Client: The target is a putative restriction endonuclease domain-containing protein from Rhodospirillales.

Target sequence: MPGHAADRGLTLTEFLAHEGEPDLRYELVGGKLRAMAPPSGEHGRIMLRLGRRLLERLPPPCQPTGQAGILLPGRDDTFYEADIAVSCAPQPAGSPWVVDPVLVVEILSPSTKAHDRGQKVPDYMTIPGLREILLIDAERRHVQLVSRVPEGWLTRDVIGDGQVPLATVPGGITLDEIYGPA

Starting minibinder: MPRPPPELPDADGKSREYLRLPLPSTAARARASALAILRDAGVSDDLLDRIDEAFDDADPDEEYVVTIYVDMNEEDLWIDIEPLEEARRRR

Consultant: Every structure and every effect on binding here is computed, not measured.

Client: How do the binder replacements R16->K, Y18->H and L21->M alter the interaction?

Consultant: The predicted interaction is greatly diminished. In the starting binder, strand residues R16 and Y18 form backbone hydrogen bonds with the target's I159 and D157. Y18 also packs against both, and L21 against target L154. The variant has no reliable docked position, and no single replacement can be blamed.

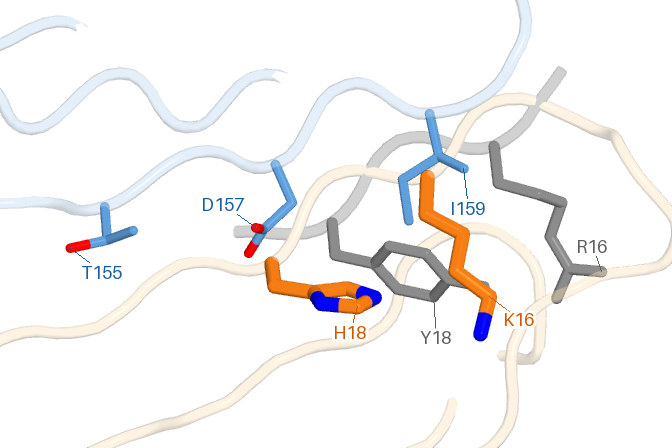
Binder replacements Y18->H and R16->K near target T155, D157 and I159, with old side chains gray, new ones orange and target residues blue. Throughout, dashed lines are the polar contacts of just the one model drawn; only those that persist from model to model count as bonds in the text.

Client: Does E17->R make it a weaker binder?

Consultant: Yes, a far weaker one in the prediction. E17, on the same strand, forms a salt bridge with target R156, whereas the variant finds no convincing pose. Placing one arginine against another probably turns attraction into repulsion.

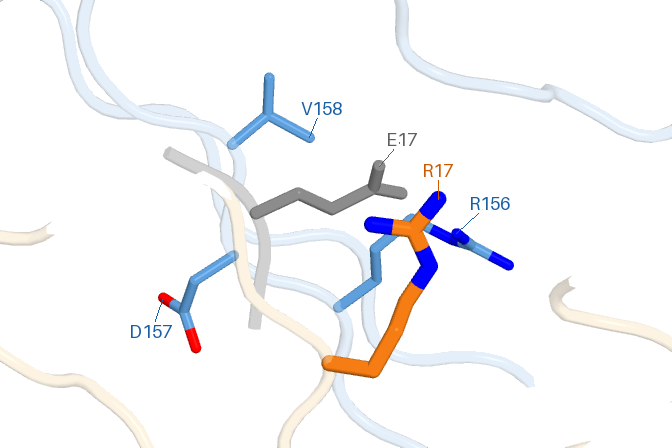
E17->R laid onto the earlier pose, with target R156, D157 and V158.

Client: Is L21->F enhancing, neutral or detrimental?

Consultant: Strongly detrimental to predicted affinity. Leucine rests against target L154, but phenylalanine lies against E151 instead, and the salt bridge from binder D10 to target R140 disappears. The ring may fit poorly where two leucines made a good hydrophobic match.

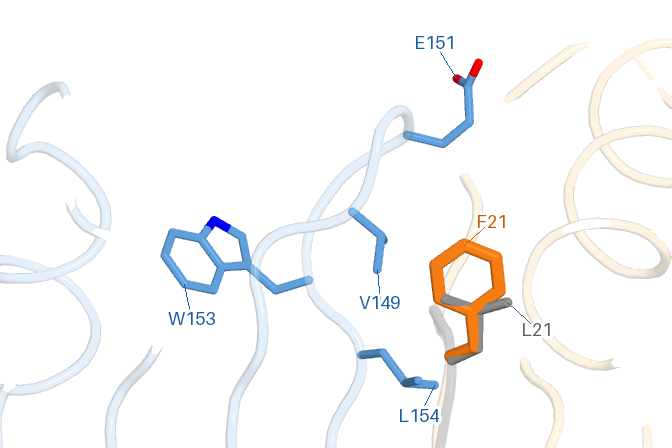
L21->F with target V149, E151, W153 and L154.

Client: Tell me what R3->L, L19->W and S33->R do to affinity.

Consultant: They lower predicted affinity sharply. Binder R3 sits in a loop with no stable target contact, strand residue L19 leans on target R156, and helix residue S33 on target E151. No credible complex emerges for the variant. Extra bulk at 19 or 33 could be responsible, but the effects cannot be separated.

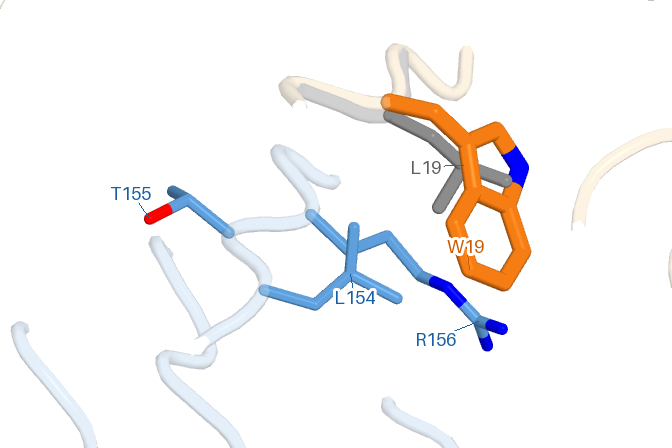
L19->W with target L154, T155 and R156.

Client: How does L19->R alone affect the interaction?

Consultant: The modelled interaction is much diminished, with no dependable pose. Leucine can lie against the hydrocarbon stretch of target R156, while arginine would bring a like charge beside it. As at position 17, repulsion is a plausible cause.

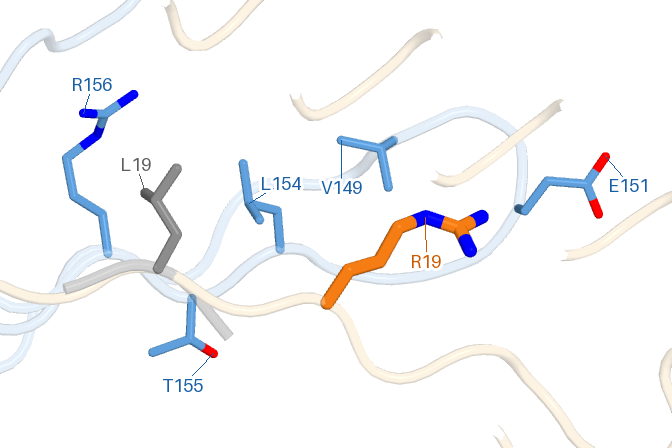
L19->R laid onto the earlier pose, with target V149, E151, L154, T155 and R156.

Client: Do L19->I, R20->Y and V43->A weaken binding?

Consultant: Not weaker, just about equivalent in the prediction. I19 still meets target R156 and reaches L154 too. Y20 keeps the backbone hydrogen bond to target T155 and adds packing there, while loop position 43 makes no lasting contact either way. The added contacts bring no net benefit, so the starting design remains the running best.

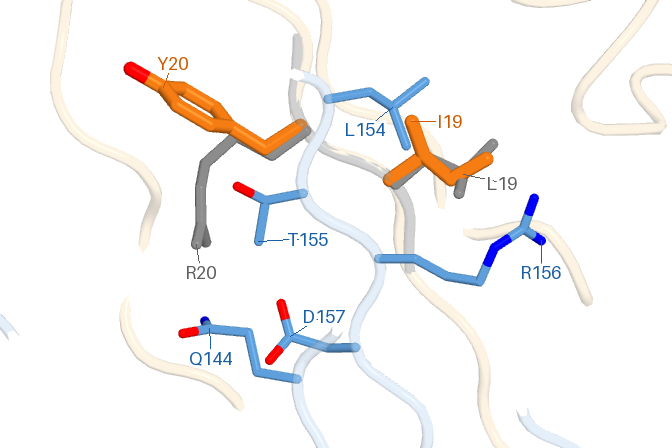
R20->Y and L19->I with target Q144, L154, T155, R156 and D157.

Client: How would you classify P22->V?

Consultant: Enhancing, by the prediction, and it becomes the running best. The binder's proline only grazes target W153, whereas valine forms a backbone hydrogen bond with it. Proline lacks an amide hydrogen to donate, and valine has one and suits strands, so the gain probably comes from longer strand pairing. Binder S25 also settles against target E151, although the hydrogen bond from A41's backbone to target R156 is lost.

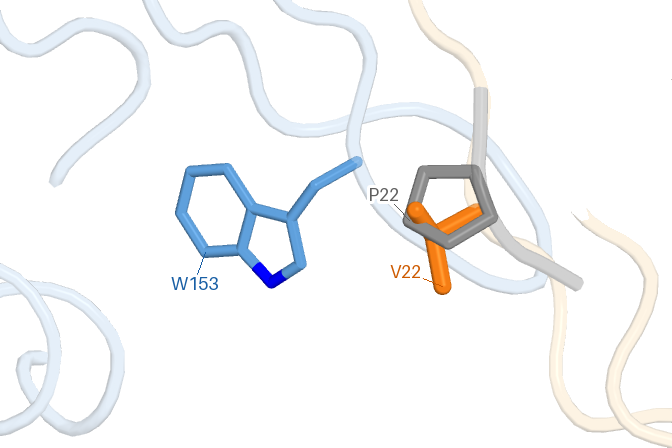
P22->V with target W153.

Client: With V22 in place, what do L8->Y, R16->H and Y18->A do to affinity?

Consultant: They leave predicted affinity about unchanged, and none is kept. Binder loop residue 8 moves from target D157 to R117 and Q144. Positions 16 and 18 keep their backbone bonds, but A18 gives up the tyrosine's packing on D157 and I159. Binder P9 now meets D157, and H16 and A11 meet I159, which may compensate.

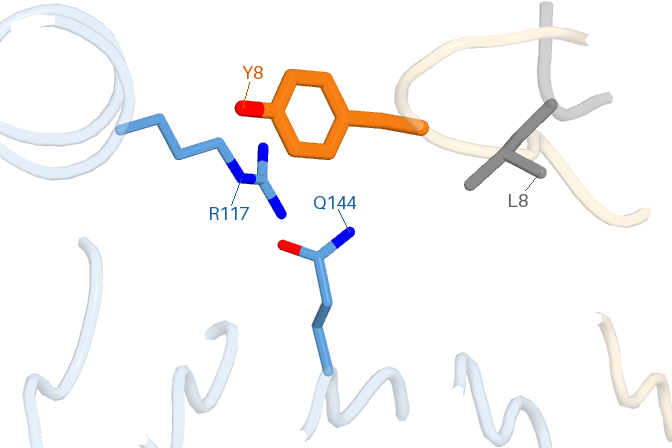
L8->Y with target R117 and Q144, the old binder laid onto the new pose.

Client: How does L19->F alter the interaction?

Consultant: It leaves the predicted interaction essentially unaltered, and leucine stays. Phenylalanine keeps the contact with target R156 and adds L154, much as isoleucine does. This position appears to accept several uncharged, hydrophobic shapes.

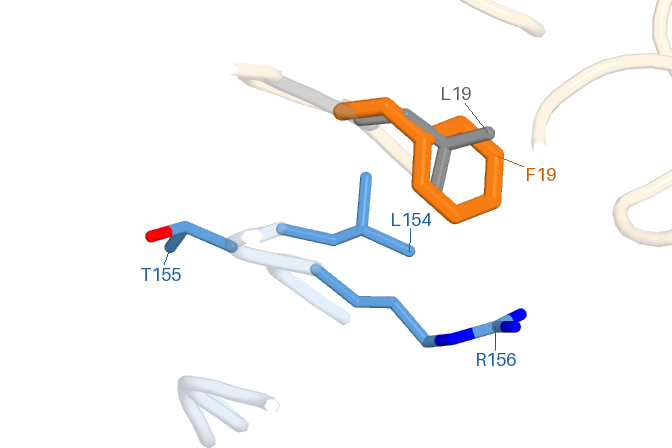
L19->F with target L154, T155 and R156.

Client: Is the binder weaker with K14->N?

Consultant: No, it is predicted to be about equivalent, so the running best stands. This loop lysine only brushes target I159 and G160, and asparagine only brushes I159. There seems to be little at stake here.

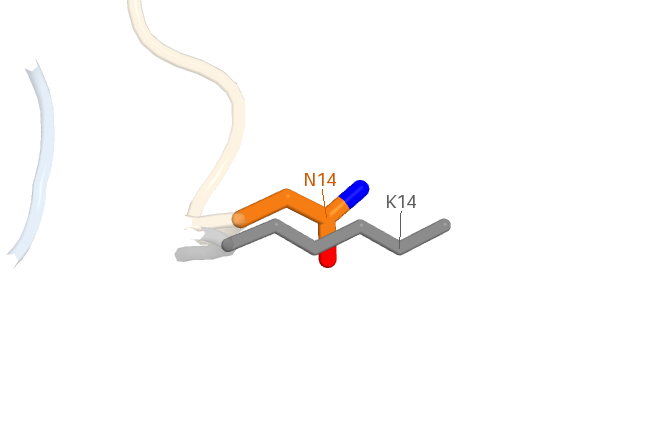
K14->N, with no target residue close enough to be drawn.

Client: Classify R16->L, Y18->L and I37->F together.

Consultant: Detrimental to predicted affinity. The backbone bonds survive, L16 packs against target I159, and helix residue F37 extends its reach from target V149 to P150. Binder A11 and S15 gain contacts too. But L18 lacks the tyrosine's packing on D157 and I159, and binder S25 loses a hydrogen bond to target E151. Those losses may matter, though the earlier alanine variant sheds the same packing without net harm, so the cause is uncertain.

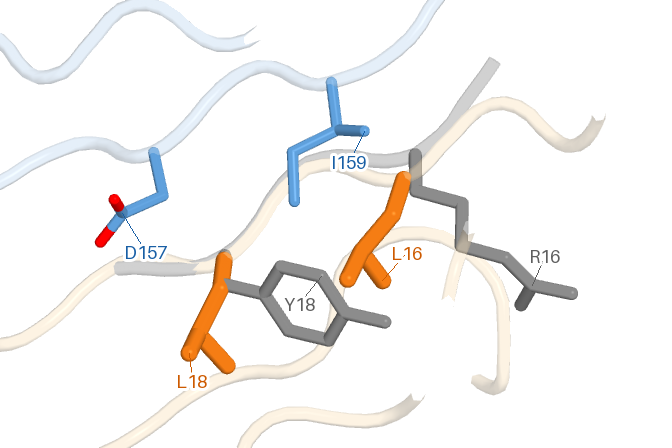
Y18->L and R16->L with target D157 and I159.

Client: Tell me what E17->Q does to affinity.

Consultant: It leaves predicted affinity roughly unchanged and is not carried forward. The salt bridge to target R156 becomes a hydrogen bond, and glutamine also touches target V158. So the negative charge looks dispensable, and the trouble with arginine here is more likely its positive charge than the missing bridge.

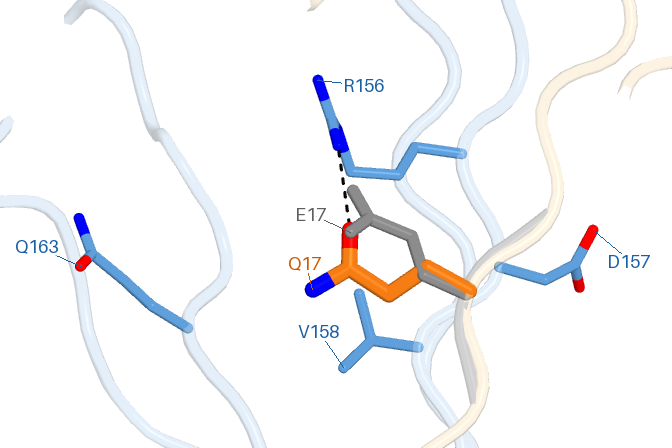
E17->Q with target R156, D157, V158 and Q163.

Client: How do R16->W, Y18->W and L19->E alter the interaction?

Consultant: The predicted interaction is severely diminished. Both tryptophans keep their backbone bonds, E19 gains a salt bridge with target R156, and binder A11 meets I159. However, W18 packs on target D157 without reaching I159, and binder D10 loses its bridge to target R140. The large rings may disturb the neighboring loop, or position 19 may dislike either charge. A new salt bridge does not rescue this combination.

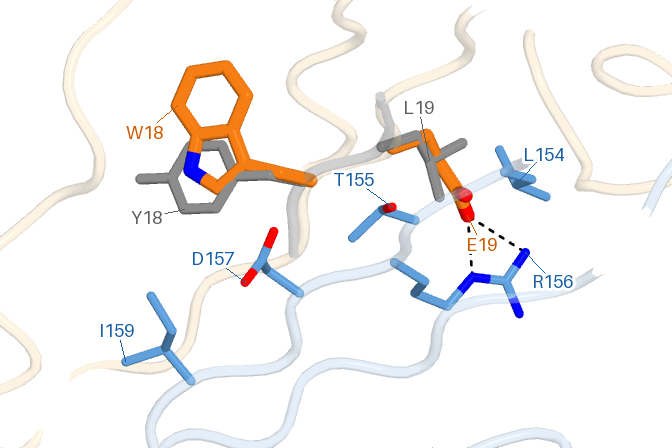
Y18->W and L19->E with target L154, T155, R156, D157 and I159.

Client: Does A11->W weaken the binder?

Consultant: Not weaker, just about equal in predicted strength, so it is not kept. The loop alanine hardly reaches target R140 and I159, while tryptophan lies against I159 and G160. The contacts do not explain why that added packing brings no gain.

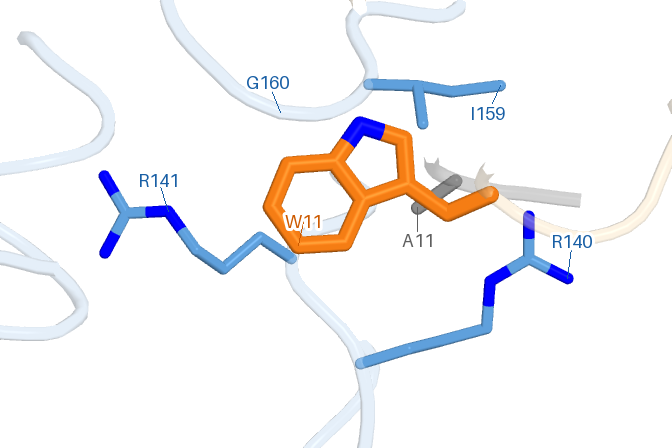
A11->W with target R140, R141, I159 and G160.

Client: Are E17->I, R20->T and P24->T enhancing, neutral or detrimental?

Consultant: Enhancing in the prediction, giving a new running best. I17 gives up the salt bridge and only skims target R156 and D157, while T20 keeps the backbone bond to T155. Where P24 merely grazed target E151 and G152, T24 forms a backbone hydrogen bond with E151. Binder S33 gains a hydrogen bond to E151 as S25 loses one. Removing another proline may extend the pairing, and isoleucine and threonine both favor strands, but no replacement can take the credit alone.

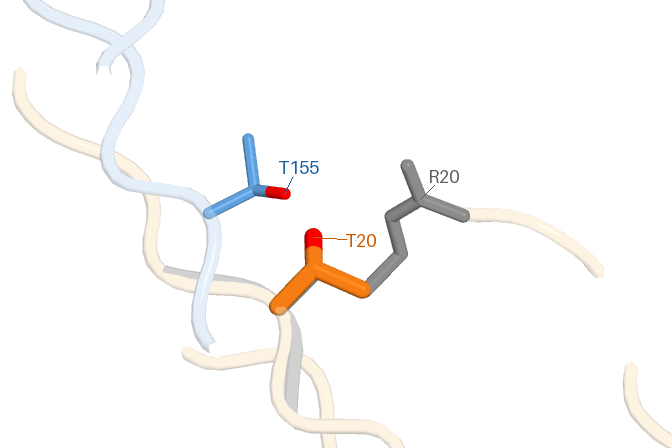
R20->T with target T155.

Client: Which design is best overall?

Consultant: That one, carrying E17->I, R20->T, P22->V and P24->T. It is predicted to bind far better than the start, with a confidently modelled interface.

Final sequence: MPRPPPELPDADGKSRIYLTLVLTSTAARARASALAILRDAGVSDDLLDRIDEAFDDADPDEEYVVTIYVDMNEEDLWIDIEPLEEARRRR

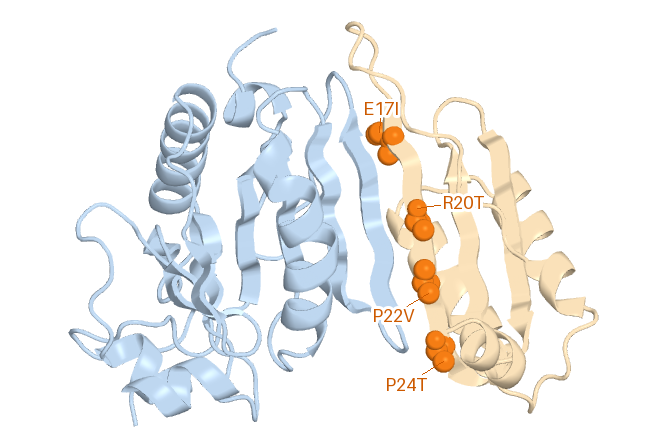
The final complex, with the target pale blue, the binder pale orange and side chains that differ from the start as orange spheres.

Client: What does this target want from a binder?

Consultant: The predictions favor a long, unbroken partner strand, with binder positions 16, 18, 20, 22 and 24 bonding through their backbones to target I159, D157, T155, W153 and E151. Valine at 22 is the one improvement seen in isolation, and threonines at 20 and 24 belong to the best combination.

Between those positions, the predictions favor leucine at 21 against target L154, a hydrophobic residue at 19 against R156, and an acidic or neutral residue at 17. The best design also keeps Y18 on target D157 and I159, and D10 paired with target R140. Its helix places R29 and S33 at target E151, and I37 on V149. These supporting residues are not tested singly.

The things to avoid, by these predictions, are proline interrupting the paired strand, arginine at 17 or 19 beside target R156, and phenylalanine at 21. Extra side-chain contact alone, as at 11 or 19, brings no predicted gain.